The target, a DUF1292 domain-containing protein: MQITTASLIVNPCDDEYDDMALLCCHSEDGELFSLTRFPDENEVEITIRDDKTHTVSSLKVTFSAERLLVEIDPADGNELDGHKVFEIHHSTSADELRDVEETLQIILENVGTYVSEIA

The starting binder, a nanobody: QVQLQESGGGLVQAGGSLRLSCAASGNTSGILLTGWYRQAPGKEREFVASIFGNGSTNYADSVKGRFTISRDNAKNTVYLQMNSLKPEDTAVYYCAVTELQLPRRPEYHKYWGQGTQVTVSS

The site runs across the target's strands and nearby loops. The binder's Leu33, Tyr37, Phe47, Ser50, Phe52 and Asn58 gather around target His26, while its CDR3 loop reaches target Tyr17, Leu32, Ser34 and Phe38. Numbering is sequential along each chain, not by an antibody scheme.

Every structure here is modeled, and every binding effect is a prediction rather than a measurement. Each round edits the best design so far, which I call the template.

Round 1 makes two CDR2 edits, N54M and T57L, and the prediction is that they greatly weaken binding. Asn54 and Thr57 only graze target Ile9 and Ala6, respectively, yet the edited binder cannot be placed reliably on the target. Such light contacts don't explain the loss.

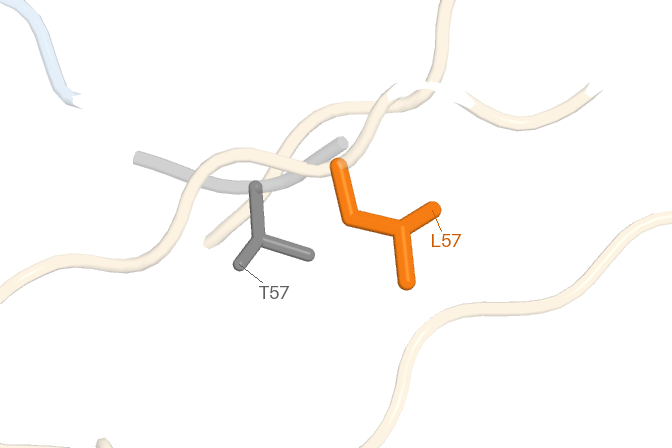
T57L, with no target residue near enough to draw; close-ups show old side chains in gray, new ones in orange and target residues in blue. Only one of the repeated predictions is pictured each time, with dashes for its possible hydrogen bonds; only those that persist from model to model count as bonds in the text.

Round 2 pairs L102F with Y108E in CDR3. The computed call: worse. Leu102 lies against target Tyr17 and Phe38, whereas phenylalanine keeps only Tyr17. Glu108 retains the tyrosine's contacts and adds a hydrogen bond to target Thr47, but binder Pro106 loses target Thr36 and Glu45. Either edit could be responsible.

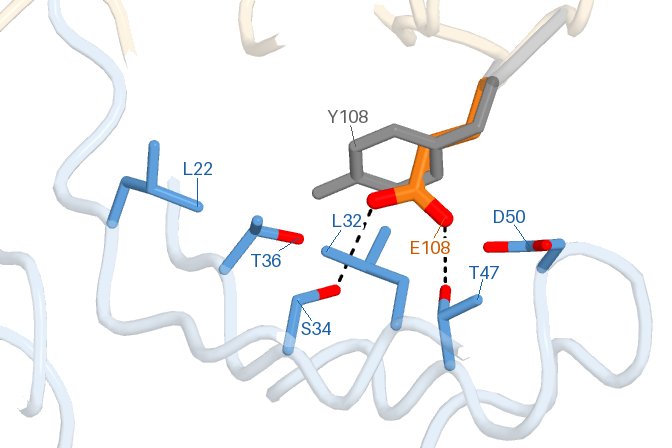
Y108E among target Leu32, Ser34, Thr47 and Asp50.

In round 3, the CDR3 edits T98I and L102P, placed in the template, shift predicted binding favorably. Thr98 has no stable partner, while isoleucine rests on target Leu32 and Asp50, and the binder's own Leu32 now meets target Leu32 too. Pro102 keeps target Tyr17 but gives up Phe38. Extra nonpolar burial or a stiffer loop could account for the gain. Both edits carry forward.

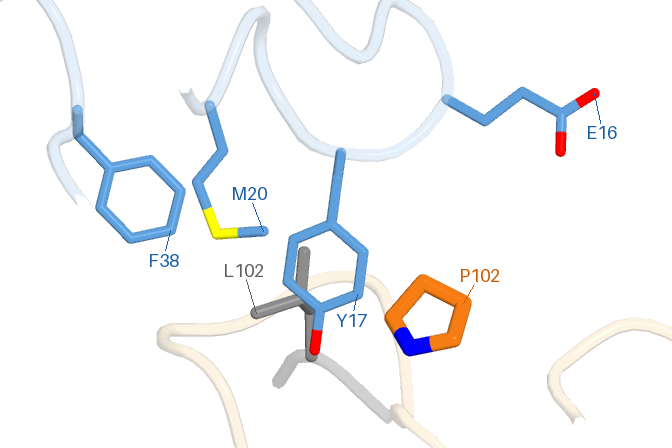
L102P beside target Glu16, Tyr17, Met20 and Phe38.

In terms of modeled binding, round 4's F52V in CDR2 is a step backward from the template. The phenylalanine ring spans target Ile9, Cys24, Cys25 and His26. Valine reaches only Ile9, so it is probably too short to cover this patch.

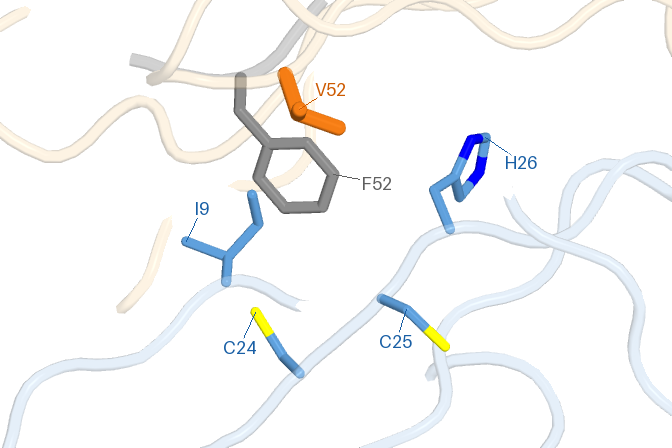
F52V with target Ile9, Cys24, Cys25 and His26.

Round 5 assesses L33T in CDR1; the binder is predicted to underperform the template by a wide margin. Threonine touches target His26, as leucine does, but binder Phe47 and Asn58 stop resting against that ring, and Asn58 loses its hydrogen bond to target Thr5. The smaller, more polar side chain seems to unsettle its neighbors.

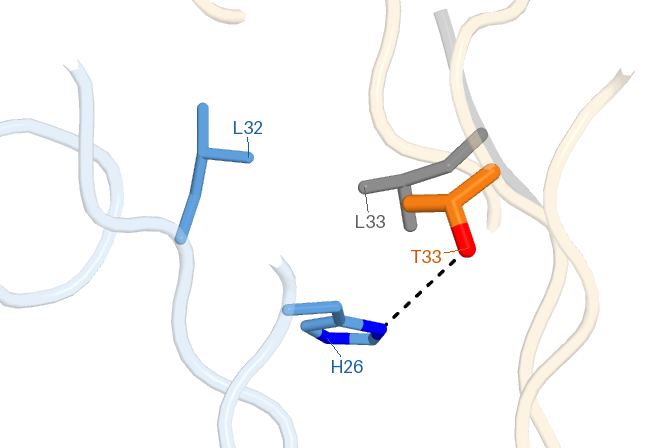
L33T next to target His26 and Leu32.

Round 6 brings Q101H in CDR3, and the expectation is that binding stays about the same. Glutamine merely brushes target Tyr17 and histidine holds no lasting contact, so little seems at stake. Binder Arg105 gains a hydrogen bond to target Thr55, to no clear benefit. The template keeps Gln101.

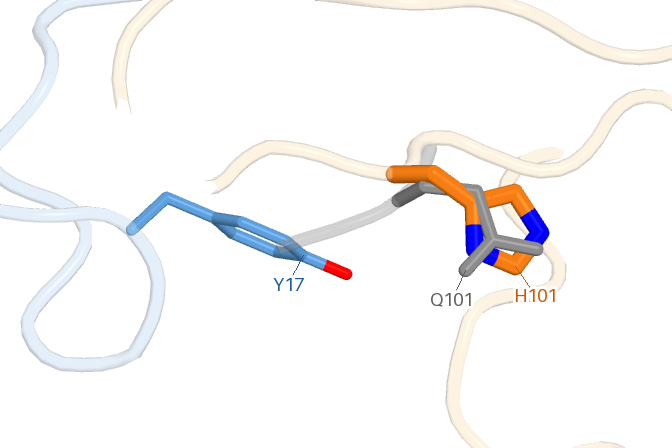
Q101H near target Tyr17.

Round 7 tries S50T in CDR2. The predicted verdict: far worse. Both side chains touch and hydrogen-bond to target His26. With threonine, however, binder Phe52 loses target Cys24, and binder Asn58 loses its hydrogen bonds to target Thr5 and the Ala6 backbone. One added methyl group may be enough to crowd this cluster.

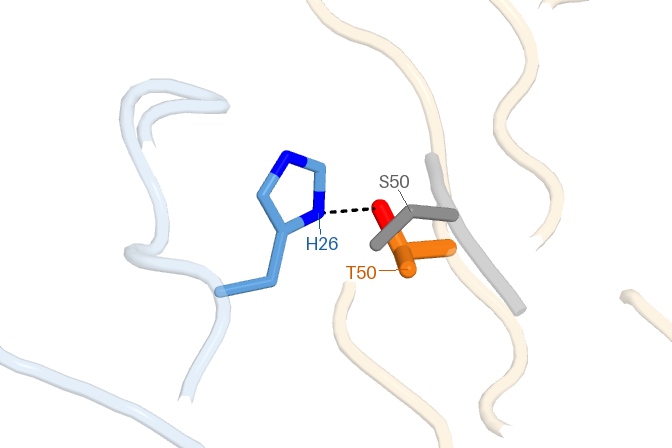
S50T beside target His26.

In round 8, putting L33W into the template's CDR1 shifts modeled binding very unfavorably. Leucine sits against target His26, but the tryptophan version yields no trustworthy arrangement whose contacts could be read. Together with L33T, this suggests a space suited to a medium-sized nonpolar side chain.

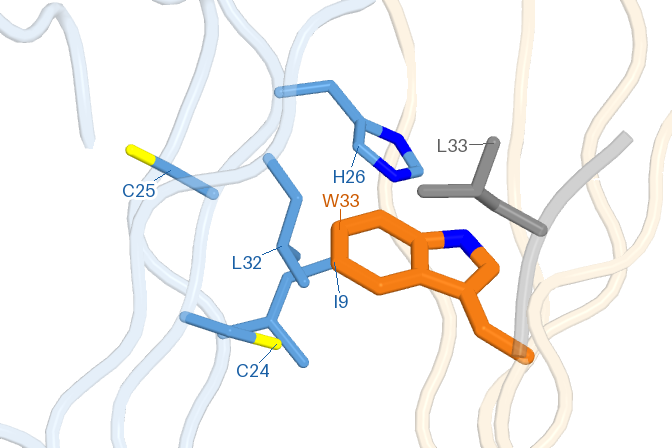
L33W with target Ile9, Cys24, Cys25, His26 and Leu32.

For predicted binding, round 9's Y59I in CDR2 is neither a gain nor a loss. Tyr59 only skims target Glu28, and isoleucine finds no regular partner. The salt bridge from binder Lys64 to Glu28 disappears, hinting that it contributes little. The edit is not kept.

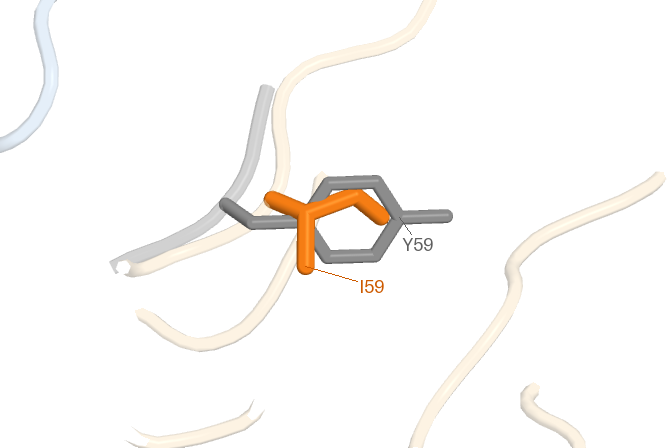
Y59I, with no target residue within drawing distance.

Round 10 evaluates Y108M in CDR3; the binder is expected to fall short of the template. Tyrosine lies on target Leu32 and Thr47 and hydrogen-bonds to Ser34. Methionine touches Leu32 and Ser34 but loses Thr47 and the hydrogen bond, plausibly for want of the ring and hydroxyl. Binder Arg105 also loses a salt bridge to target Glu45.

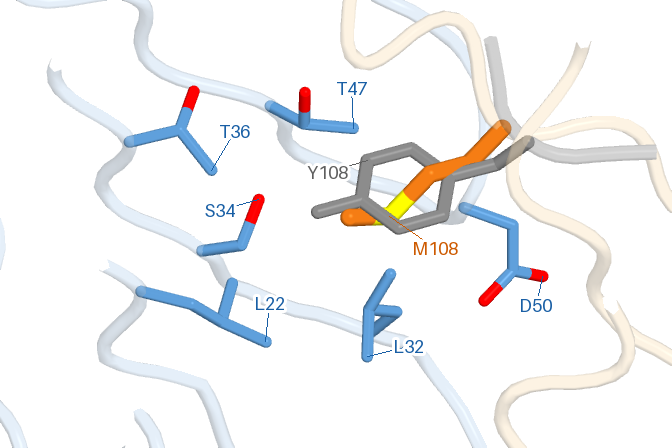
Y108M among target Leu22, Leu32, Ser34 and Thr47.

Round 11 combines Y59F in CDR2 with I98G in CDR3, and the forecast is weaker binding. Phe59 makes no lasting contact, glycine gives up the isoleucine's hold on target Leu32 and Asp50, and the two chains' Leu32 side chains part. Since position 59 tolerates isoleucine, I98G is the likelier cause, though it is not tested alone.

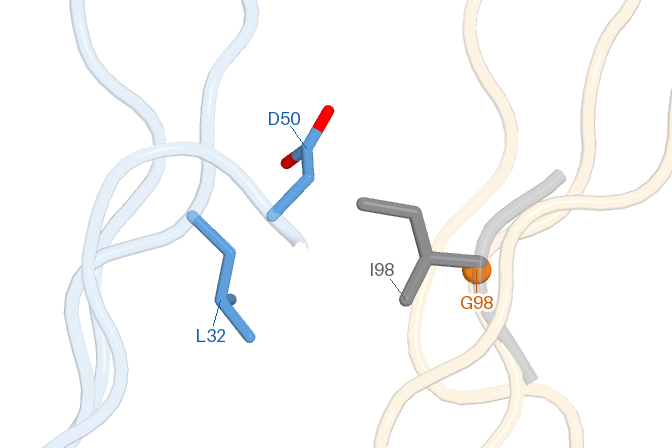
I98G beside target Leu32 and Asp50.

Round 12 makes E107R in CDR3. The computed call: better. Glutamate has no settled contact, while arginine lies along target Met20, Phe38 and Glu45 and forms a salt bridge with Glu45. Its long stem likely suits the nonpolar pair, and its positive tip complements the acid. Binder Pro102 and Pro106 shed some contacts in exchange. The edit joins the template.

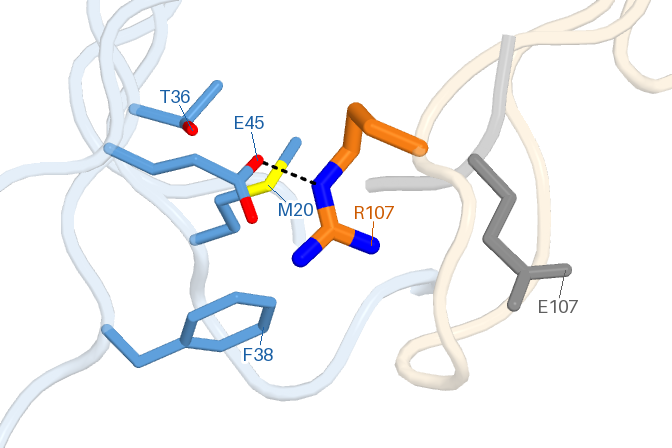
E107R with target Met20, Thr36, Phe38 and Glu45.

In round 13, S56N, placed in the template's CDR2, leaves predicted binding about where it was. Serine sits at the fringe of target Ser7 and Ile9, and asparagine settles against Ile9. That small contact apparently adds little, and Ser56 stays.

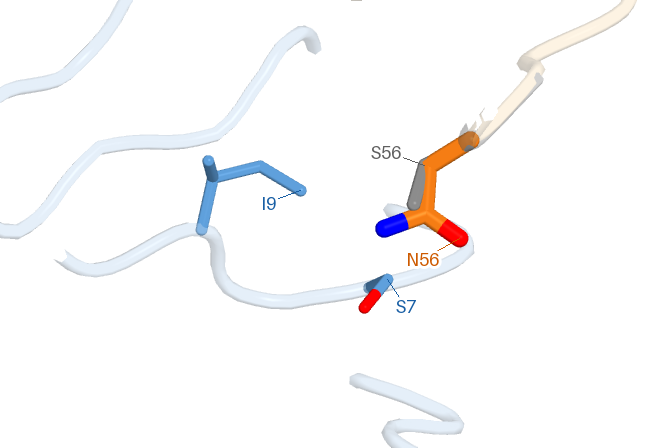
S56N near target Ser7 and Ile9.

In terms of expected binding, round 14's F52M in CDR2 is a long step backward. Methionine keeps target Ile9, Cys25 and His26 but misses Cys24. Binder Leu32 also loses its packing, and binder Tyr37 its hydrogen bond to His26. Taken with valine, this suggests that the flat ring matters, and being nonpolar is not enough.

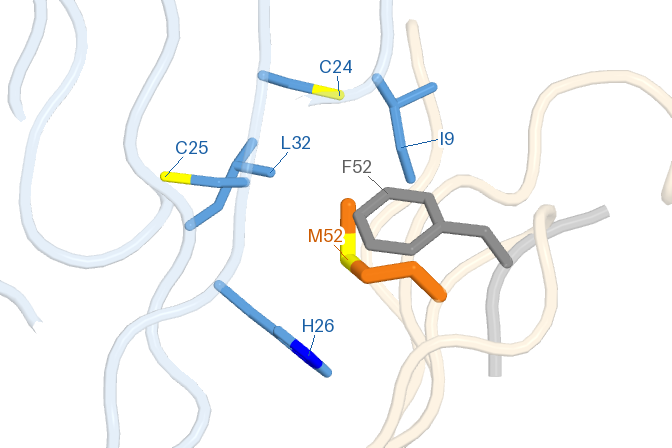
F52M among target Ile9, Cys24, Cys25, His26 and Leu32.

Round 15 assesses L100A in CDR3; the modeled binder underperforms the template. Leu100 leans on target Tyr17 and Met20, and its backbone hydrogen-bonds to Tyr17. Alanine scarcely reaches Tyr17 and loses that bond, so the larger side chain may help hold the backbone in place.

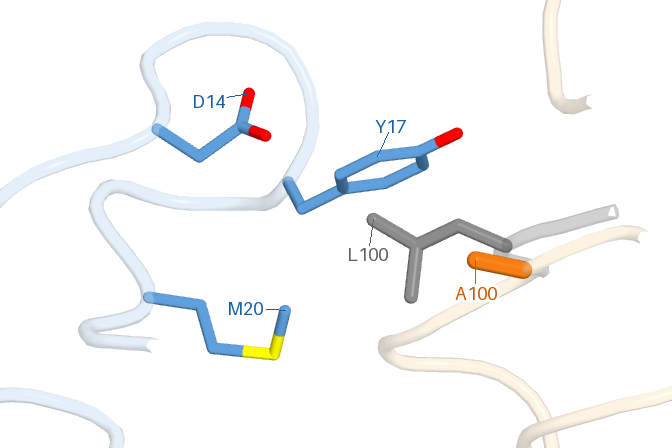
L100A with target Asp14, Tyr17 and Met20.

Round 16 introduces L33D in CDR1, and the prediction is much weaker binding. Aspartate keeps leucine's contact with target His26 and even adds a hydrogen bond. But binder Tyr37 loses its own bond to that histidine, and binder Phe47 and Ser50 no longer press against it. Again, replacing leucine appears to disturb the surrounding fit.

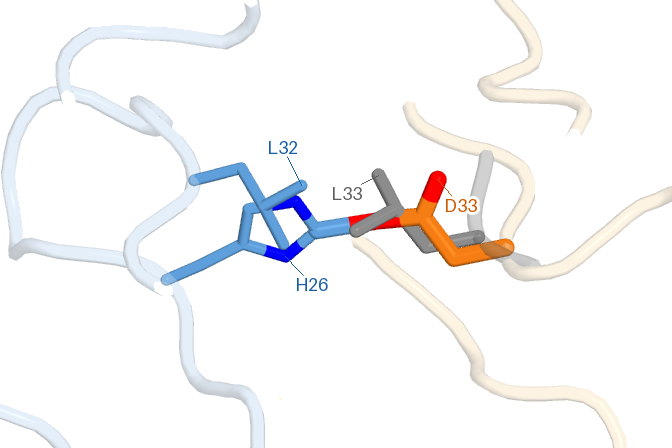
L33D next to target His26 and Leu32.

Round 17 pairs L32Q in CDR1 with Y108L in CDR3. The predicted verdict: far worse. Binder Leu32 contacts target Cys24 and Leu32, whereas glutamine only grazes target Leu22. Leu108 keeps target Leu32 but loses Ser34 and Thr47. Both edits thin the packing on the strands, and their shares cannot be separated.

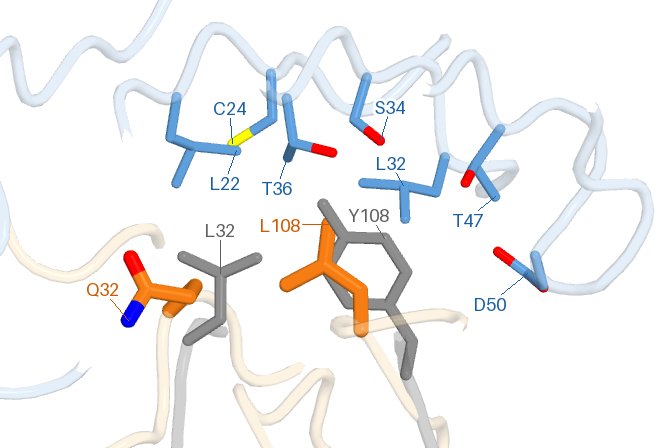
L32Q and Y108L with target Leu22, Cys24, Leu32, Ser34 and Thr47.

The best design overall carries T98I, L102P and E107R. Its interface is modeled with confidence, and it is predicted to bind far better than the start.

Its sequence: QVQLQESGGGLVQAGGSLRLSCAASGNTSGILLTGWYRQAPGKEREFVASIFGNGSTNYADSVKGRFTISRDNAKNTVYLQMNSLKPEDTAVYYCAVIELQPPRRPRYHKYWGQGTQVTVSS

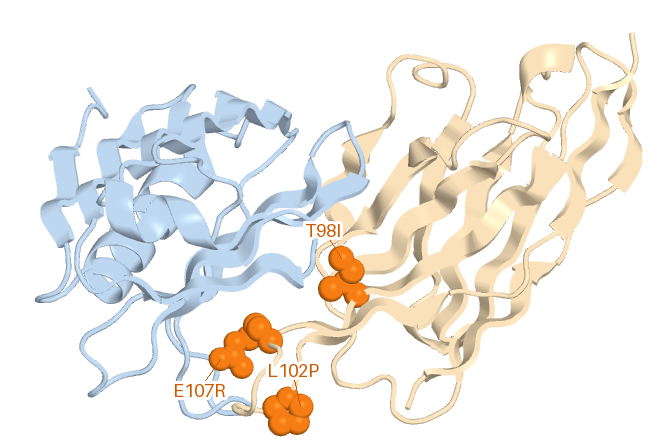
The final complex, with the target in pale blue, the binder in pale orange and the side chains changed by T98I, L102P and E107R as orange spheres.

So what does this target want? Around target His26, the predictions favor the original close fit: nonpolar Leu33, small Ser50 and aromatic Phe52 on the binder, alongside Tyr37, Phe47 and Asn58, which make contacts but are never edited. On the neighboring strand they favor binder Tyr108, which covers target Leu32 and hydrogen-bonds to Ser34. Nonpolar binder Leu32 and Ile98 appear to help there, although their evidence, like that for Pro102, comes only from paired edits.

Elsewhere in CDR3, the predictions favor a leucine-sized side chain at 100 against target Tyr17 and Met20, and a long, positive one at 107 for target Glu45. Single edits at binder positions 56, 59 and 101 make little difference. The changes to avoid are resizing or adding polarity to the side chains around His26, removing the rings at binder positions 52 and 108, and trimming Leu100. In these models, even a new hydrogen bond is a poor trade when the neighbors lose their contacts.